# An antibody Fv against a bacterial VRR-NUC domain-containing protein

The starting design is an antibody Fv that sits across helices, strands and loops of its target, a bacterial VRR-NUC domain-containing protein. Every structure and binding effect here is computed rather than measured.

Target: MIESDFTRAVHKKIPATVRKWKINDNFFGGVSDAFYRRLDGVGSPTWVEYKYIKALPKRESTLIVPKLSAQQRVWLEEAEAAGEKAFVIVGYKSKGVVYALDELDGITCEEFQKRLQSYQQLADVITASVQM

Starting design: VH: EVQLVQSGAEVKKPGASVKVSCKASGYTFTLHYMHWVRQAPGQGLEWIGYINPYEGEATYARKFQGRVTMTADTSTSTVYMELSSLRSEDTAVYYCARLKPKEGFTLGYWGQGTLVTVSS VL: DVQVTQSPSSLSASVGDRVTITCRSSQSLKDEEGFDMLSWYLHKPGKAPQLLIYEVSLRASGVPDRFSGSGSGTDFTLTISSLQPEDFATYYCQQNKSSPITFGQGTKVEIK

A model of the two together, with the target as the first chain:
């Protein structure tokens, strides 16, 4: 499984009441991987960077740090400063963990495993974020 | 607050070149492409192209290929559009504009416009 | 390239009138998720263009509800339900589904 397969699986669980946009065309600029909003455009959108890891570190105390480019990090930070929602989802097998921007220095492998969520649970986090 | 401030009006003779500037503020300059659009008298809005200020790479509408050059200066957060071999039909107001992702990735932020007049 | 064509090229109207402008695209404007990538702009002499409507029917921030949009695929409509003095301007449709982005030729709305 690769990152794009993981992202697609999460998107399949997002209800049709959420406008989702997987951004794969650079003529829009250096935007994040995924954009979500209400169908009616009301409220603030949500930006998500998806990452995927194939294996866990051996030691439970090892930090799992999402690998973001400088542009990816600045995009998410600028969005949050403007009152929009932004977070990173790190996939592992058929599950993933939501990282807030203040967690991007890493969480321990132990905590990561405790926080693993299903595709449906991740979709529910995204869906709830655009209702705020 | 996003602001795009353009250079002042220019009067040019046919065959000359003009270079219009667009200074950006209120956002991270290198994250967003800058588009250029013009309106000639009695004509509609016409897209000229865009530049990626991070890489300095530009894409131009076919009509302007070979006559337009866009550049970006990250130290001043300024984009430039240069149009060469000017003709009277290049008389227009030239706008820089930036996409607004929240509103459908449309041109939601505009400079005030720069009138370029080409006359003999 | 995707071309968009407006009708009419101009019209005369009075304050309070209902105004309808149409836009036709040479190709479907639906993106991968089925949303039509068509927008409407207002342009007055001496001012920058102003976004009114995006994704066919969604009003941009600060745009009054007398402006509405409809349509699907290749045929789209902007409606001003009760024309106000500040609405005398030129209106443009624009597609941003594919590069190059393209504008309609414009519709000038003038005082009768």
């Amino acid at each position: 499984m690769i990152e794009s397969d993981f992202t697609r699986a999460v998107h399949k669980k997002i209800p049709a009441t959420v406008r989702k946009w997987k951004i794969n065309d650079n003529f829009f600029g250096g935007v994040s991987d995924a954009f979500y909003r209400r169908l009616d455009g009301v409220g603030s959108p949500t930006w998500v960077e998806y990452k995927y890891i194939k294996a866990l570190p051996k030691r439970e105390s090892t930090l799992i740090v999402p690998k973001l480019s400088a542009q990816q990090r600045v995009w998410l930070e600028e969005a949050e400063a403007a009152g929009e929602k932004a977070f990173v989802i790190v996939g592992y097998k058929s599950k993933g963990v939501v990282y807030a921007l203040d967690e991007l220095d890493g969480i321990t492998c132990e905590e990561f495993q405790k926080r693993l969520q299903s595709y449906q649970q991740l979709a529910d986090v995204i869906t709830a974020s655009v209702q705020m | 607050e996003v602001q795009l401030v353009q250079s002042g009006a220019e009067v040019k003779k046919p065959g000359a070149s003009v270079k219009v500037s667009c200074k950006a503020s209120g956002y991270t300059f290198t994250l967003h492409y800058m588009h250029w659009v013009r309106q000639a008298p009695g004509q509609g809005l016409e897209w000229i192209g865009y530049i990626n200020p991070y890489e300095g790479e530009a894409t131009y509408a076919r009509k302007f290929q070979g006559r337009v050059t866009m550049t970006a200066d990250t130290s001043t957060s300024t984009v430039y559009m240069e149009l060469s071999s000017l003709r009277s039909e290049d008389t227009a107001v030239y706008y820089c504009a930036r996409l607004k992702p929240k509103e459908g990735f449309t041109l939601g932020y505009w400079g005030q416009g720069t009138l370029v007049t080409v006359s003999s | 390239d995707v071309q968009v064509t407006q009708s009419p090229s101009s019209l005369s109207a009075s304050v309070g009138d209902r105004v309808t402008i149409t836009c036709r695209s040479s190709q479907s404007l639906k993106d991968e998720e089925g949303f039509d990538m068509l927008s409407w702009y207002l342009h007055k002499p001496g001012k920058a263009p102003q976004l009114l409507i995006y994704e066919v029917s969604l009003r941009a921030s600060g745009v009054p509800d007398r402006f509405s949009g409809s349509g699907s695929g290749t045929d789209f409509t902007l409606t001003i339900s009760s024309l106000q003095p500040e609405d005398f301007a030129t209106y443009y449709c624009q597609q941003n589904k594919s590069s190059p982005i393209t504008f309609g030729q414009g519709t000038k709305v003038e005082i009768k």

Numbering is sequential along each chain. Antibody residues are marked VH or VL, and unmarked residues belong to the target.

CDR-H1 lies along the target helix bearing Gln71, Val74, Trp75 and Glu78, and reaches the stretch from Asn26 to Gly30. In CDR-H3, VH Phe105 nestles among Trp21, Ile23, Phe28, Phe35 and Trp47. Acidic VL side chains pair with Arg19, Lys20 and Arg37. Each design is compared with its parent, the best design so far.

## The CDR-H3 tip

Would VH Lys102Thr hurt how the antibody sticks to the target? No, the prediction shows no real effect. Threonine rests against Pro45 as lysine does, suggesting that this contact needs neither length nor charge. The starting design remains the parent.

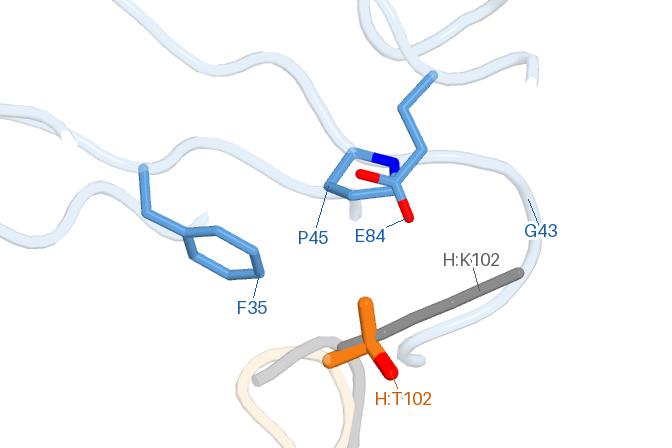
VH Lys102Thr near Pro45, with the old side chain gray, the new one orange and target residues blue. Each close-up shows one of several predicted models, with close polar atoms joined by dashes; some don't hold up in repeat predictions, and the text doesn't count them.

In which direction does VH Lys102Arg push binding? Nowhere; predicted binding stays about level. Arginine keeps the Pro45 contact and adds a hydrogen bond to the Gly43 backbone and a salt bridge with Glu84. The cost of shedding water and ordering a flexible side chain may cancel these gains. Lysine stays.

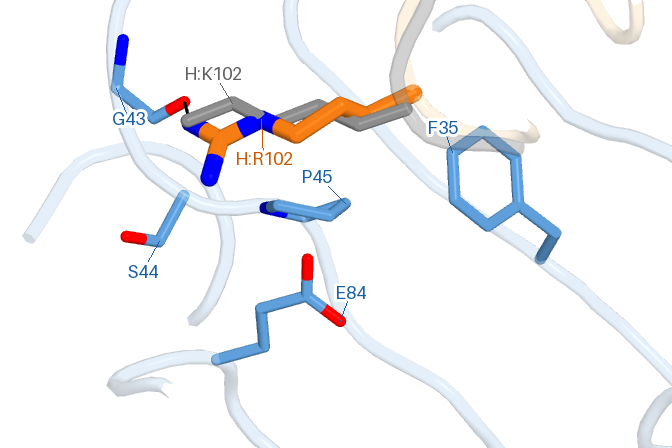
VH Lys102Arg with Gly43, Pro45 and Glu84.

## CDR-L2 and the VH loops

If VL Leu58Phe were made, would binding suffer? Yes, it is predicted to. This CDR-L2 leucine lies against Asp40, whereas phenylalanine gives up that contact and only grazes Arg37 and Leu39. The rigid ring probably fits this target loop less well, and the parent is kept.

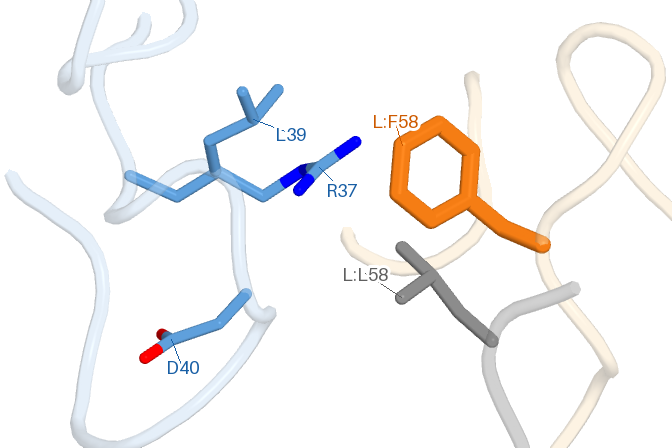
VL Leu58Phe beside Arg37, Leu39 and Asp40.

Is VH Tyr33Glu + VL Leu58Asn affinity-enhancing, affinity-reducing or neutral? Affinity-reducing, by prediction. In CDR-H1, the tyrosine touches Asn26, Phe27 and Gly29 and hydrogen-bonds to the Asn26 backbone. Glutamate lies against Phe27 and Phe28 and bonds to the backbone of Phe28 and Gly29, while VH Tyr50 takes up a bond to Asn26. VL Asn58 loses the Asp40 contact. Either that loss or a charge beside aromatic rings could be responsible, and neither substitution is kept.

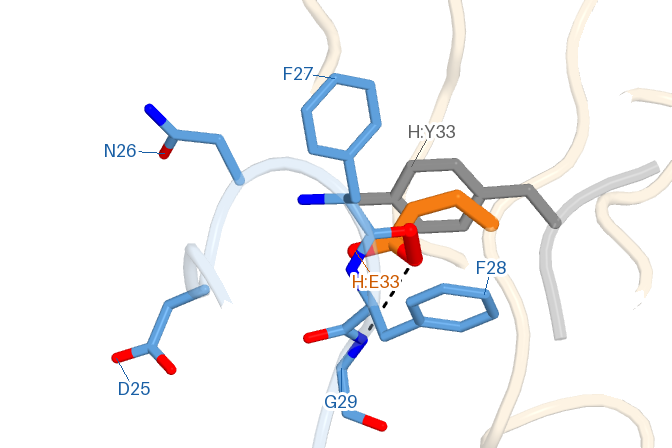
VH Tyr33Glu beside the stretch from Asp25 to Gly29.

Could VH Gly104Trp + VL Glu55Asp cost the antibody some grip? Yes, the modelled grip loosens. The CDR-H3 glycine hardly reaches Trp21, while tryptophan contacts Arg19, Trp21, Phe35 and Arg37. The shorter acid in CDR-L2 still pairs with Arg19 and Arg37. VL Glu33 gains a hydrogen bond to His11 but loses its salt bridge with Lys20. Crowding of the basic patch is plausible, though neither substitution is isolated. The parent stands.

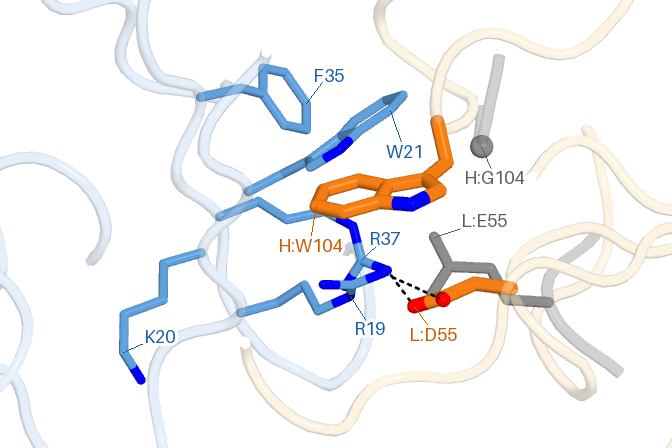
VH Gly104Trp + VL Glu55Asp among Arg19, Trp21, Phe35 and Arg37.

## CDR-H1

Would VH Tyr27Phe + VH Tyr33Pro hurt binding? No, the pair is actually expected to help. Either ring at VH position 27 only brushes Glu78. Proline gives up tyrosine's bond to Asn26 and settles against Phe28 and Gly29, and VH His32 gains a hydrogen bond to Glu78. A compact residue may let the loop seat better, but the credit cannot be divided. This design becomes the parent.

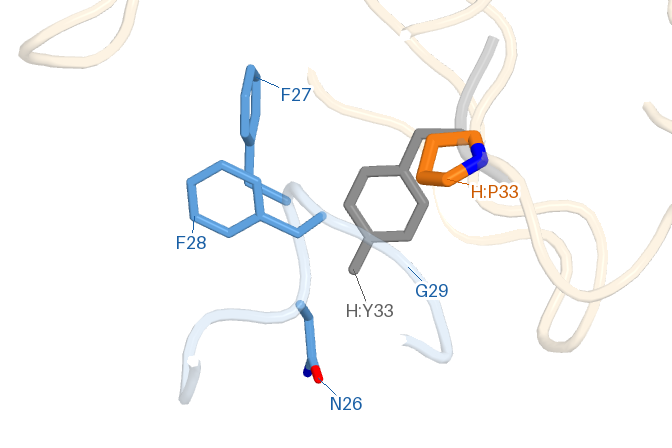
VH Tyr33Pro with Asn26, Phe27, Phe28 and Gly29.

Which way does VH Pro33Asn move binding? Upward, in the prediction. Proline's packing gives way to hydrogen bonds with the backbone of Asn26 and Phe27, although VH Pro101 loses contact with Trp75. A short, neutral amide seems well matched to these backbone groups. The new parent carries VH Phe27 and VH Asn33.

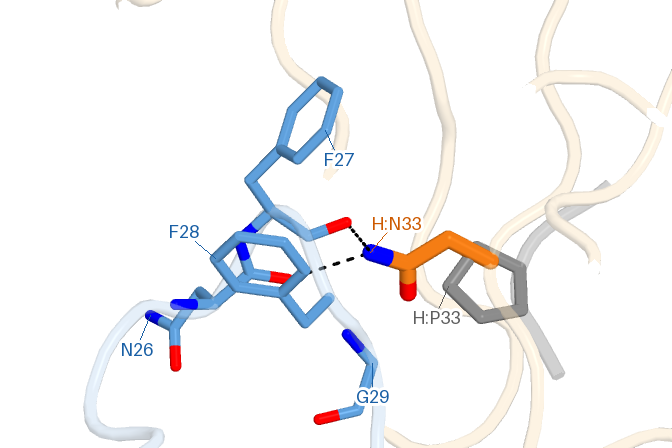
VH Pro33Asn beside the stretch from Asn26 to Gly29.

If VH Leu31His were introduced, would binding suffer? Yes, computed binding weakens. Histidine keeps both the main-chain hydrogen bond with Gly30 and the contacts with Gln71, Val74 and Trp75, so contacts alone do not explain the drop. Leucine may better suit this largely nonpolar helix face, and it stays.

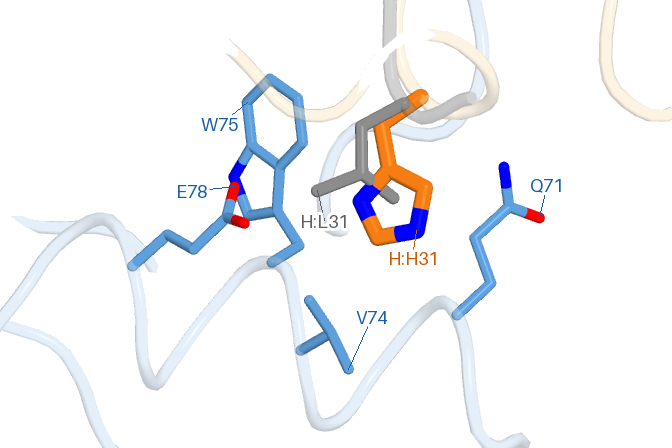
VH Leu31His facing Gln71, Val74, Trp75 and Glu78.

## The basic patch and the aromatic pair

Does VL Glu55Tyr + VL Ile101Trp enhance affinity, reduce it or leave it alone? It reduces predicted affinity sharply. Tyrosine touches Arg19 but forfeits the salt bridges to Arg19 and Arg37. In CDR-L3, tryptophan meets Phe27 as isoleucine does, and elsewhere VH Lys102 gains a backbone hydrogen bond to Arg37. Lost charge pairing is a likely cause, though tryptophan's bulk may contribute. Both substitutions are dropped.

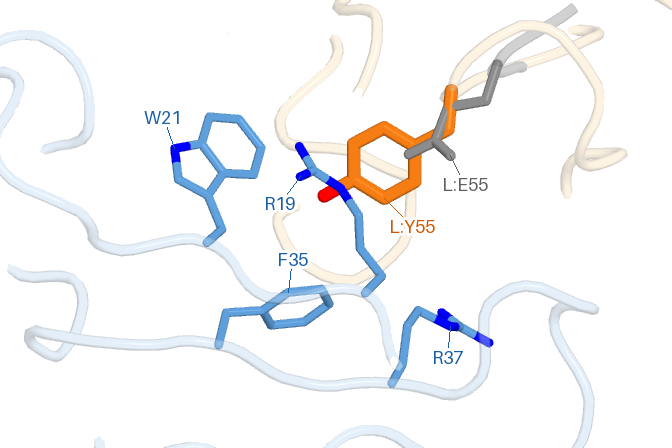
VL Glu55Tyr with Arg19, Trp21, Phe35 and Arg37.

Could VH Leu99Arg + VH Lys102Ala loosen the antibody's hold? Yes, a looser hold is predicted. The CDR-H3 leucine lies against Phe27 and Phe28, and arginine retains only Phe27. Alanine still touches Pro45. VH Thr28 gains contact with Val74, while VL Glu33 loses its packing against Lys20. Since VH position 102 tolerates other residues, suspicion falls on the charge placed beside the rings, without proof. The parent is unchanged.

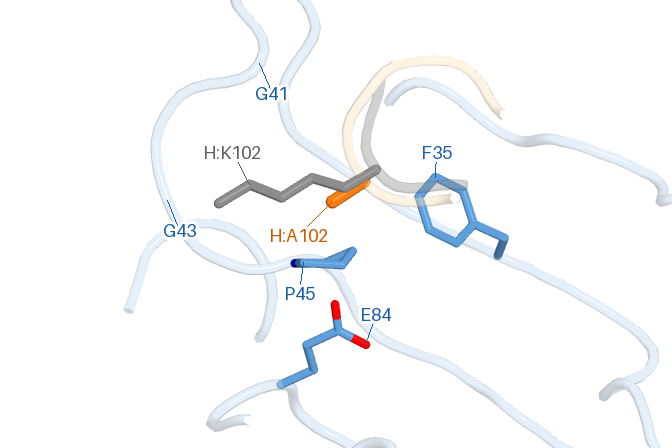
VH Lys102Ala near Gly43, Pro45 and Glu84.

## The VH loops and their neighbours

Would VH Leu31Tyr hurt how the antibody sticks? Yes, it is predicted to hurt. Tyrosine still meets Gln71, Val74 and Trp75, but the main-chain bond with Gly30 disappears. The larger ring may push the loop's backbone out of place, so leucine is retained.

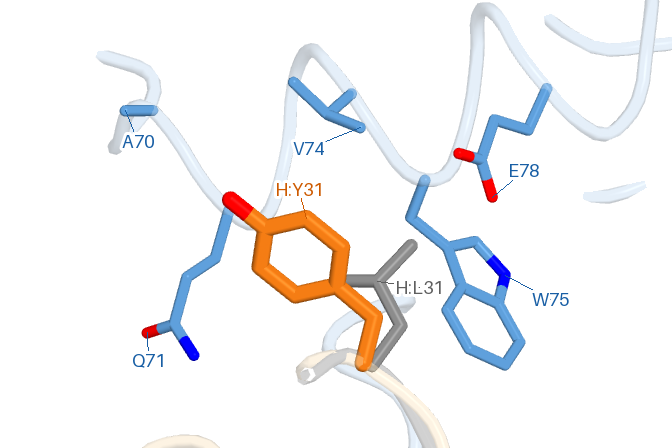
VH Leu31Tyr beside Gln71, Val74 and Trp75.

In which direction does VH Tyr50Val push binding? Downward, as modelled. Valine in CDR-H2 still touches Phe27, but VH Leu99 no longer does. Tyrosine's broad ring probably helps enclose Phe27 in a way that a small branched side chain cannot. Tyrosine stays.

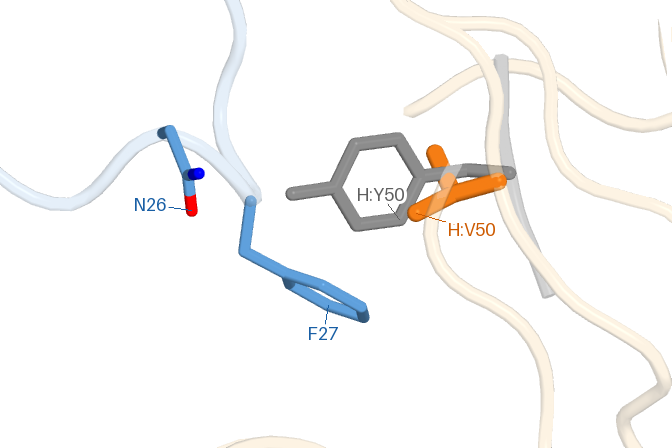
VH Tyr50Val next to Asn26 and Phe27.

If VH Asn33Leu + VL Tyr54Asp were made, would binding suffer? Yes, predicted binding suffers badly. The complex cannot be modelled reliably, so the new contacts are unknown. Leucine's side chain cannot make asparagine's hydrogen bonds to Asn26 and Phe27, and aspartate replaces a framework ring that skims Arg37 and Gly41. Either could matter, and neither is carried forward.

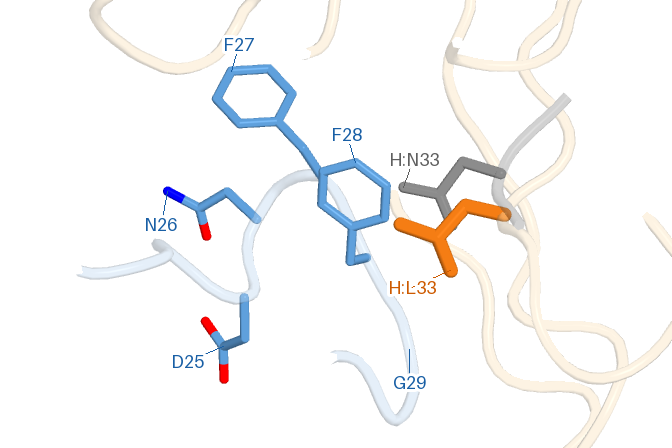
VH Asn33Leu with the stretch from Asp25 to Gly29.

Does VH Leu31Ala + VH His32Met count as enhancing, reducing or neutral? Reducing, in terms of computed affinity. Alanine keeps the Gly30 bond but loses Gln71, Val74 and Trp75. Methionine preserves histidine's Trp75 contact and adds Val31, while VH Thr28 picks up Val74 and VH Pro101 picks up Trp75. These gains may not repay the loss of leucine's packing, although methionine could share the blame. The parent stands.

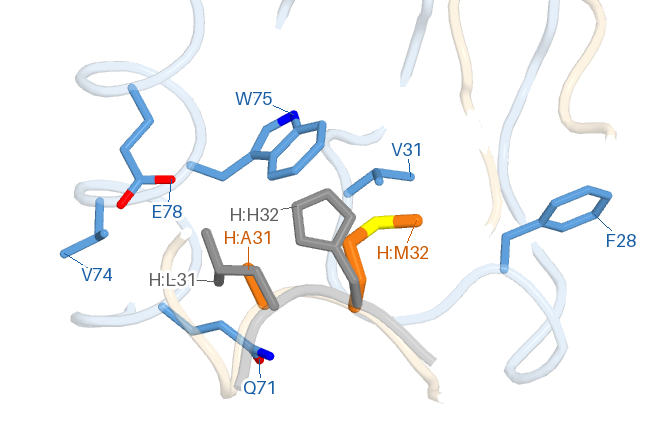
VH Leu31Ala + VH His32Met with Val31, Gln71, Val74 and Trp75.

Could VH Tyr50Glu + VH Gly104His cost some grip? Yes, the grip is expected to slacken. Histidine improves on glycine's reach, bonding to Arg19 and leaning on Trp21, but glutamate all but loses tyrosine's Phe27 contact. VH Thr28 and VH Pro101 again gain helix contacts. However, VH Asn33 loses its Asn26 bond, VH Leu99 loses Phe27 and VH Phe105 loses Phe35. Together the substitutions seem to unsettle the aromatic centre, and neither is kept.

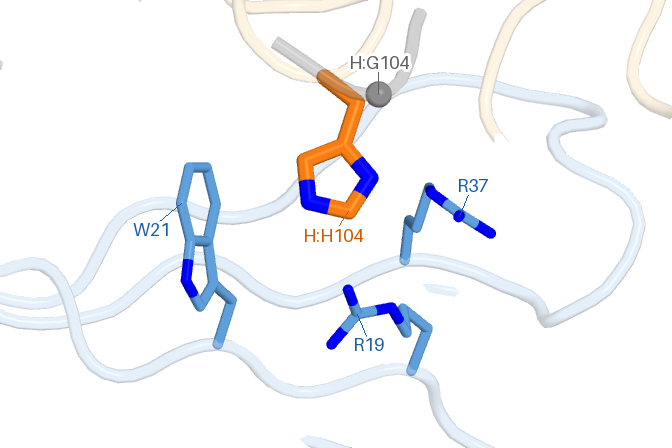
VH Gly104His near Arg19, Trp21 and Arg37.

## The whole interface

The best predicted design overall is the starting Fv with VH Tyr27Phe + VH Tyr33Asn, and its interface is modelled with confidence.

Final design: VH: EVQLVQSGAEVKKPGASVKVSCKASGFTFTLHNMHWVRQAPGQGLEWIGYINPYEGEATYARKFQGRVTMTADTSTSTVYMELSSLRSEDTAVYYCARLKPKEGFTLGYWGQGTLVTVSS VL: DVQVTQSPSSLSASVGDRVTITCRSSQSLKDEEGFDMLSWYLHKPGKAPQLLIYEVSLRASGVPDRFSGSGSGTDFTLTISSLQPEDFATYYCQQNKSSPITFGQGTKVEIK

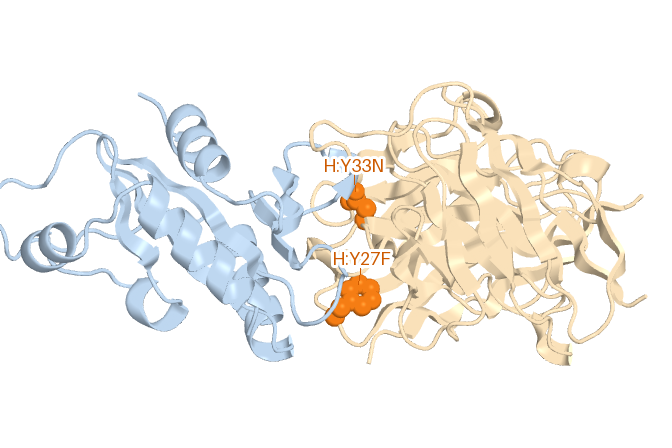
The final complex, with the target pale blue, the antibody pale orange and the side chains of VH Tyr27Phe + VH Tyr33Asn as orange spheres.

What does this target want from a binder? The predictions favor a nonpolar centre, with VH Tyr50, VH Leu99 and VL Ile101 around Phe27. VH Phe105, never varied, occupies the neighbouring hydrophobic patch. They favor a small neutral amide at VH position 33 to meet the target backbone, and leucine at VH position 31 to cover the helix while keeping the Gly30 bond. On the VL side, the favored design keeps VL Asp31, VL Glu33 and VL Glu55 facing the basic patch, and VL Leu58 against Asp40. VH position 102 accepts lysine, threonine or arginine, and the separate value of VH Phe27 is unknown.

The predictions argue against histidine or tyrosine at VH position 31, valine at VH position 50 and phenylalanine at VL position 58. Paired substitutions warn, less directly, against charges beside Phe27 and Phe28, bulk at VH Gly104 and removing the acid at VL position 55. Extra contacts alone do not ensure better predicted binding, particularly when existing ones are disturbed.